The binder covers a surface of the septation protein SpoVG, from the Bacteroidota/Chlorobiota group, made up of a helix, a short strand and the loop leading into that strand. Along the helix, charged side chains flank a largely nonpolar middle.

Target sequence: MRVLNMKKFSGSNHLRAFFDVETTEEITIKGFKIADGKNGLFIAPPSDQDKNDKKKYWDKVKMPRELKEKLTTMALAEYEKLSG

The binder is a 125-residue nanobody that starts as: QVQLVESGGGSVQAGGSLRLSCAASGSNFTIVRMGWFRQAPGKEREGVAALISYNGETYYANSVKGRFTVSLDNAKNTVYLQMNSLKPEDTALYYCAALGFNLNDEPPLGARHYWGQGTQVTVSA

Numbering is sequential along each chain and follows no antibody scheme. Residues belong to the binder unless marked as the target's. All structures and effects on binding here are computed, so they are informed guesses and not measurements. Each variant is built on the running best, at first the starting design, which has no reliable predicted placement on the target.

## Variant 1: Y54V and P108S

The complex with the binder bearing Y54V in CDR2 and P108S in CDR3 is likely looser than with the running best. Neither design is placed with confidence, so no contacts explain the difference. Both mutations are dropped.

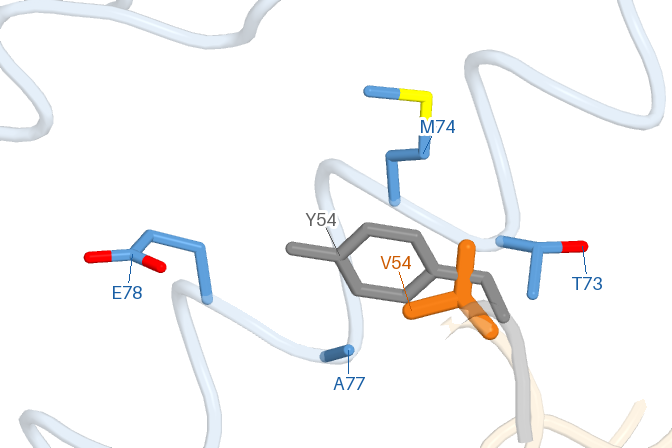
Y54V near target T73, M74, A77 and E78, with the old side chain gray, the new one orange and target residues blue. These views use one predicted model apiece and draw its polar contacts as dashes; the discussion ignores those that don't recur across predictions.

## Variant 2: I52F and G110F

As far as predicted binding goes, I52F in CDR2 with G110F in CDR3 is highly beneficial. The binder now takes a defined position, with F52 against target A77, E80 and K81 and F110 against target N39, G40 and F42. Added nonpolar bulk may anchor it at two separate spots, though neither mutation can be credited alone. This becomes the running best.

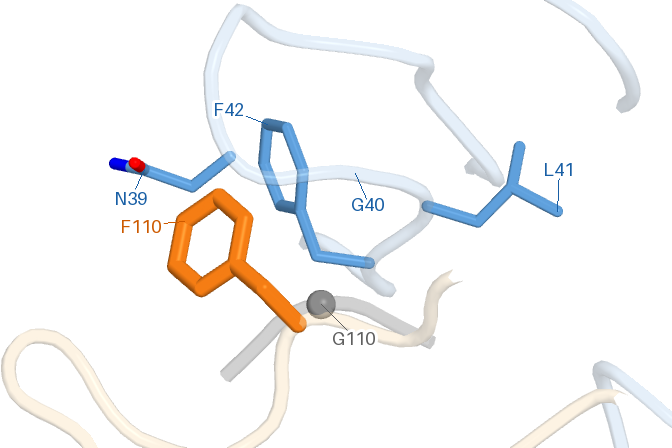
G110F beside target N39, G40, L41 and F42.

## Variant 3: R112L

After R112L in CDR3, the modelled interface is less stable. R112 lies against target N39 and hydrogen-bonds to its backbone, whereas leucine only grazes target N39 and G40. Contacts also shift elsewhere, but the likely cost is the hydrogen bond, which a leucine side chain cannot donate. R112 stays.

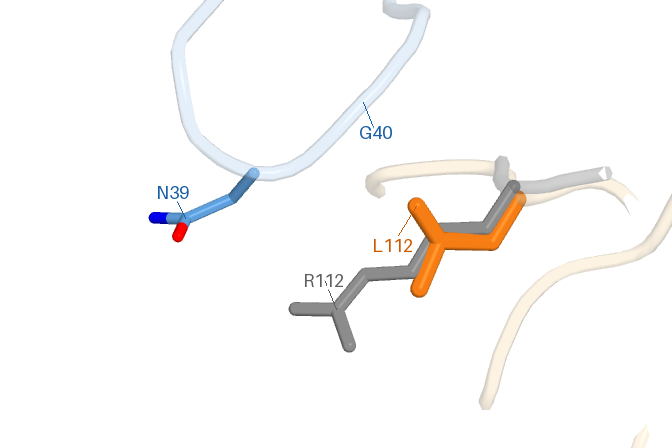
R112L beside target N39 and G40.

## Variant 4: L103E and L109H

The CDR3 pair L103E and L109H is a large predicted loss for binding. L103 rests on target E69 and makes a backbone hydrogen bond to target R65. E103 loses both and puts a negative charge near that same E69. H109 keeps leucine's contacts with target K68 and E69, so repulsion at 103 is the more obvious suspect, though it is not tested alone. Neither mutation is kept.

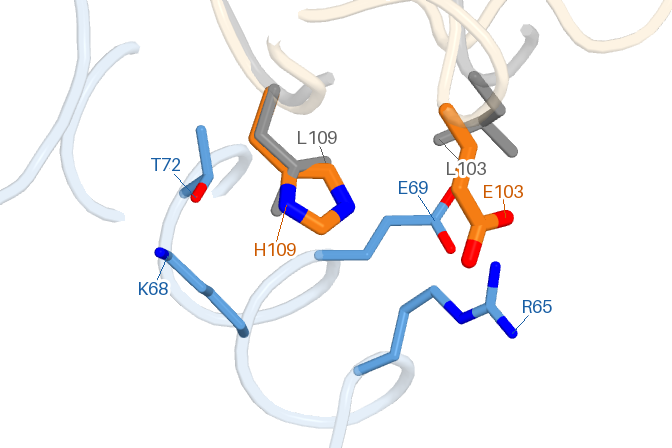
L103E and L109H with target R65, K68, E69 and T72.

## Variant 5: V32I and H113K

The variant with V32I in CDR1 and H113K in CDR3 is predicted to bind less tightly than the running best. I32 meets target T73, L76 and A77, just as valine does. H113 brushes target L41 and E80, and K113 only the latter. Elsewhere, L109 leaves target K68 while other CDR3 contacts form. These small shifts do not clearly explain the result, and the pair is discarded.

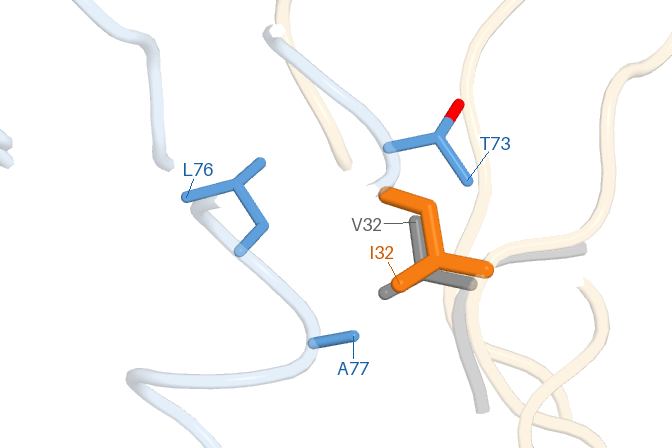
V32I beside target T73, L76 and A77.

## Variant 6: Y54F and A111G

With Y54F in CDR2 and A111G in CDR3, binding is expected to deteriorate. Y54 lies on target M74 and A77 and hydrogen-bonds to target E78. Phenylalanine, lacking the hydroxyl, keeps only the methionine contact. G111 retains the main-chain hydrogen bond with target L41, but glycine may loosen the loop, and L109 loses target K68 and E69. Either mutation could be responsible, and neither is kept.

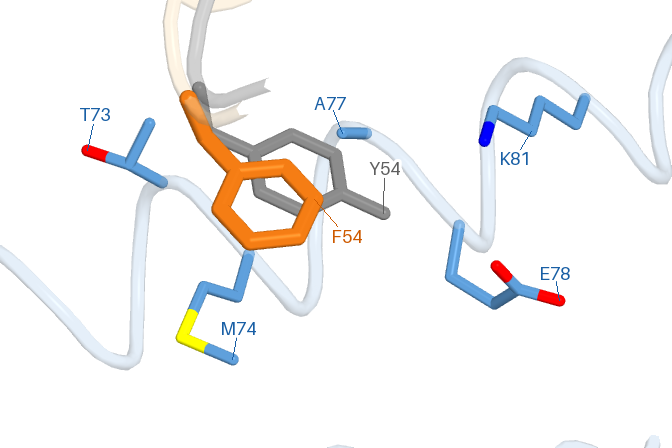
Y54F with target T73, M74, A77, E78 and K81.

## Variant 7: Y54H and P108V

The complex bearing Y54H and P108V is predicted to be about as tight as with the running best. H54 also keeps only target M74. In CDR3, position 108 trades target R65 for F42, P107 gains a backbone hydrogen bond to target K68, and L109 reaches target T72. These gains may offset a loss at 54. The running best is unchanged.

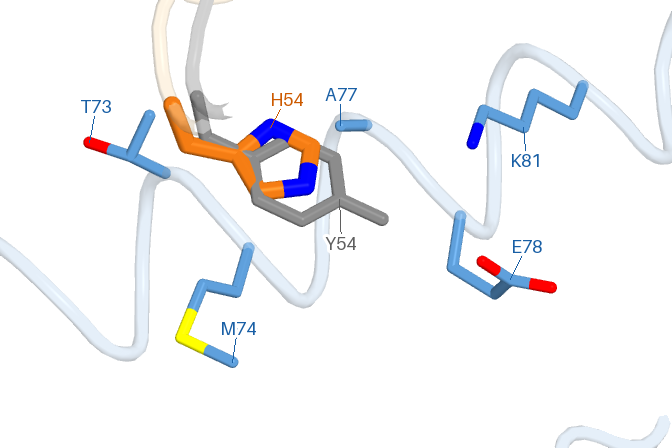
Y54H with target T73, M74, A77, E78 and K81.

## Variant 8: F52H and L99F

For predicted binding, F52H in CDR2 with L99F in CDR3 is detrimental. H52 holds target A77 and K81 but loses target E80, while F99 adds target L76 to leucine's contact with that glutamate. The smaller, more polar ring may cover the helix less well, or F99 may be too bulky. Both are dropped.

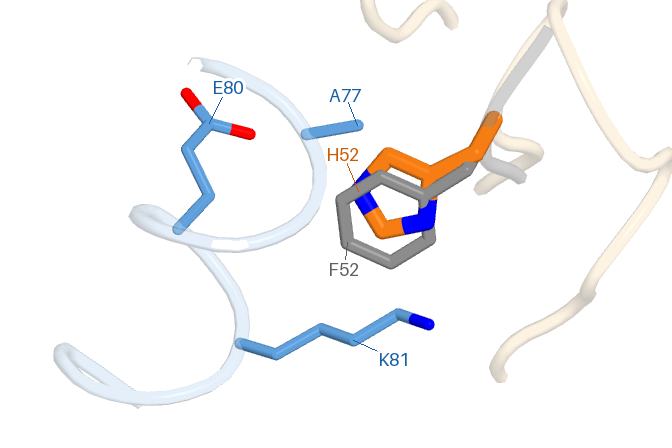
F52H beside target A77, E80 and K81.

## Variant 9: Y54I

The computed interface after Y54I is less stable. Isoleucine touches target T73 and M74 but gives up target A77 and the hydrogen bond to target E78, and Y59 slips off target K81. This single mutation suggests that tyrosine's reach and polar tip suit a spot where nonpolar surface meets a charge. Y54 stays.

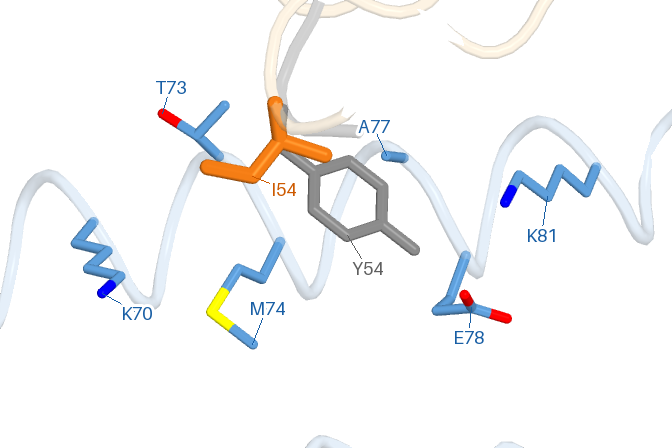
Y54I with target K70, T73, M74, A77, E78 and K81.

## Variant 10: F110I

F110I in CDR3 is predicted to be binding-neutral. Isoleucine still covers target N39 and G40 but no longer reaches target F42. Apparently neither that contact nor an aromatic ring is essential here. The running best keeps F110.

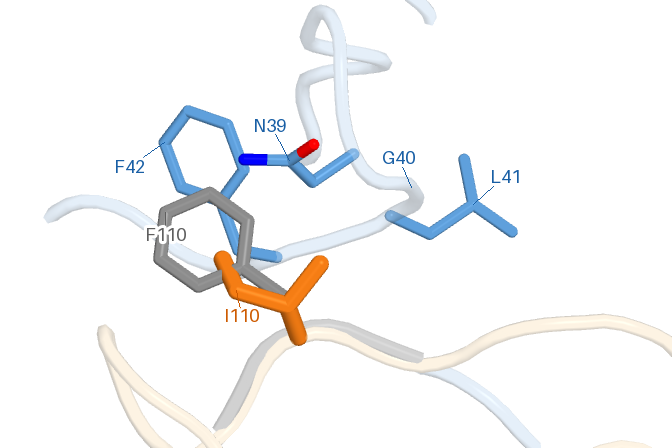
F110I beside target N39, G40, L41 and F42.

## Variant 11: L109N and A111F

The variant with L109N and A111F in CDR3 is predicted to bind far less tightly than the running best. Beforehand, L109 rests on target K68 and E69, and A111 pairs its backbone with target L41. Afterwards, the binder cannot be placed reliably. A bulky ring may disrupt the pairing, or asparagine may offer too little nonpolar surface, but there are no new contacts to check. Both are discarded.

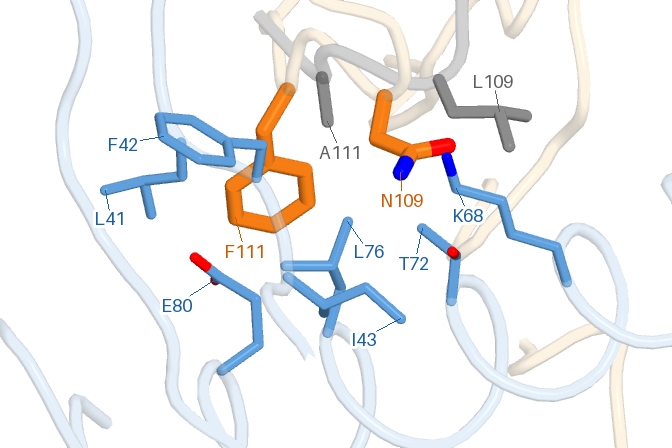
L109N and A111F with target L41, F42, I43, K68, T72, L76 and E80.

## Variant 12: I31L and N55Q

With I31L in CDR1 and N55Q in CDR2, predicted binding weakens. I31 skims target T73 and N55 skims target K81, and neither replacement holds a steady contact. The cost may be indirect: Y54 loses its hydrogen bond to target E78, E57 comes near that like charge, and V32 leaves target T73. Neither mutation is kept.

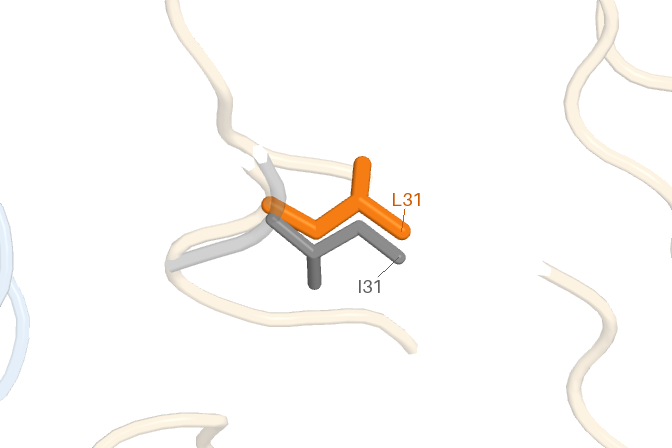
I31L, with no target residue close enough to be drawn.

## Variant 13: L109Y

The complex bearing L109Y in CDR3 is predicted to be tighter than with the running best. Tyrosine keeps leucine's contacts with target K68 and E69, and also lies against target R65 and hydrogen-bonds to it. That arginine gains a salt bridge with E106 and a contact with P107, while F101 reaches target E69. The longer, polar-tipped side chain seems to organize the loop around this end of the helix, outweighing Y59's lost contact with target K81. This becomes the running best.

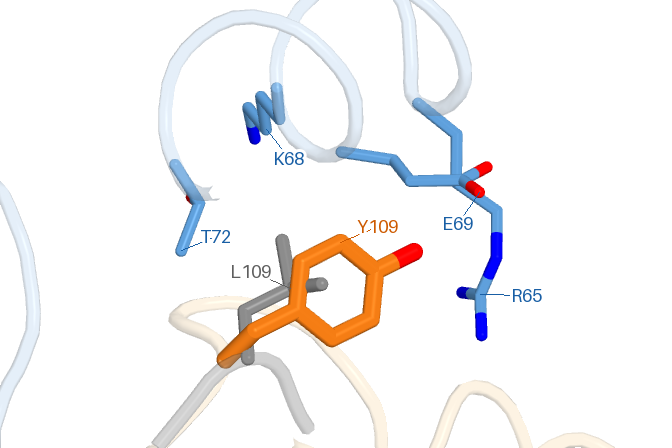
L109Y beside target R65, K68, E69 and T72.

## Variant 14: V32I and L99N

As far as predicted binding goes, V32I with L99N is neutral. V32 now touches only target L76 and A77, and isoleucine adds target T73. N99 replaces leucine's packing against target E80 with a hydrogen bond, and R33 settles against the same glutamate. E106 loses its salt bridge with target R65, perhaps cancelling any gain. The pair is not carried forward.

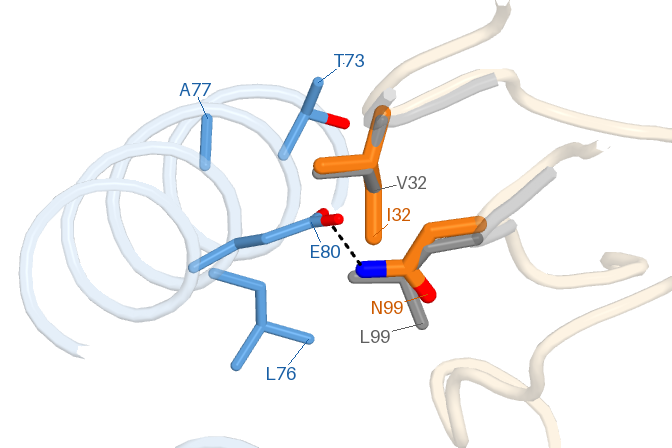
V32I and L99N with target T73, L76, A77 and E80.

## Variant 15: L99N

L99N alone is a predicted loss for binding. Again N99 hydrogen-bonds to target E80, and R33 moves against that residue. The new bond may not repay the lost leucine packing and the cost of taking water away from an amide. V32I apparently compensates in the previous variant. L99 stays.

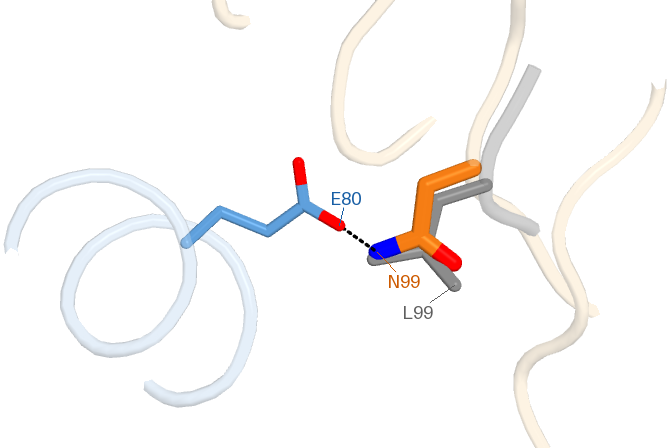
L99N beside target E80.

## Variant 16: V32I

After V32I alone, the modelled interface is about as stable as before. The extra methyl group adds target T73 to the contacts with target L76 and A77, with no evident benefit. This hints that H113K is the costly mutation in variant 5, although the running best differs there. V32 stays.

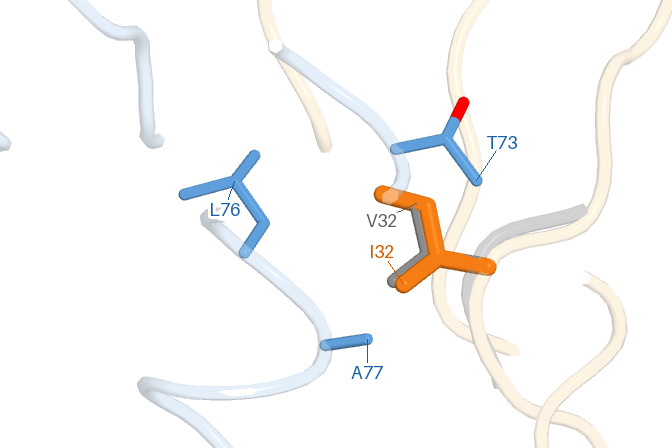
V32I with target T73, L76 and A77.

## The final design and its interface

The overall best is variant 13, which carries I52F, L109Y and G110F. It is predicted to bind far better than the starting design, and its interface is modelled with moderate confidence.

Final sequence: QVQLVESGGGSVQAGGSLRLSCAASGSNFTIVRMGWFRQAPGKEREGVAALFSYNGETYYANSVKGRFTVSLDNAKNTVYLQMNSLKPEDTALYYCAALGFNLNDEPPYFARHYWGQGTQVTVSA

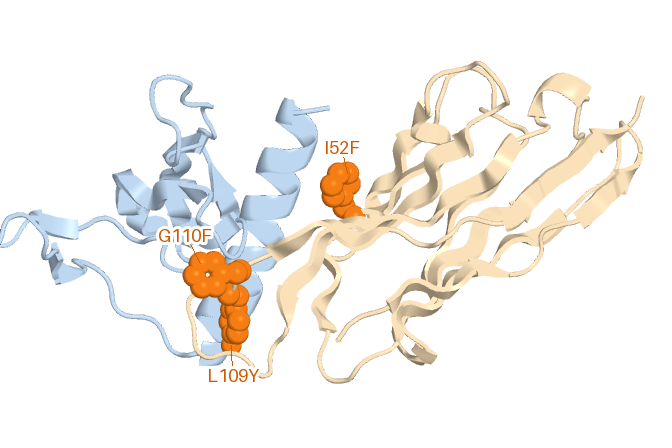
The whole final complex, with the target pale blue, the binder pale orange and the side chains that differ from the start as orange spheres.

The predictions favor aromatic side chains toward both ends of the target helix. At one end, F52 covers target A77, E80 and K81, and Y54 combines packing with hydrogen bonds to target E78 and K81. Salt bridges from R33 to target E80 and from E57 to target K81 accompany them. Nearby, leucine is preferred at 99, and valine or isoleucine serves at 32. At the other end, tyrosine is favored at 109, engaging target R65 along with E106, while F101 and L103 lie against target E69.

On the target's loop and strand, the predictions favor a sizeable nonpolar residue at 110, either phenylalanine or isoleucine, with A111 pairing with the backbone of target L41 and R112 bonding to that of target N39. They argue against removing the hydrogen-bonding groups at 54 and 112, or simply trading the packing at 99 for a polar contact. Less directly, since the evidence comes from paired mutations, they also advise avoiding a negative charge near target E69, histidine at 52, smaller polar residues at 109, and glycine or a bulky ring at 111.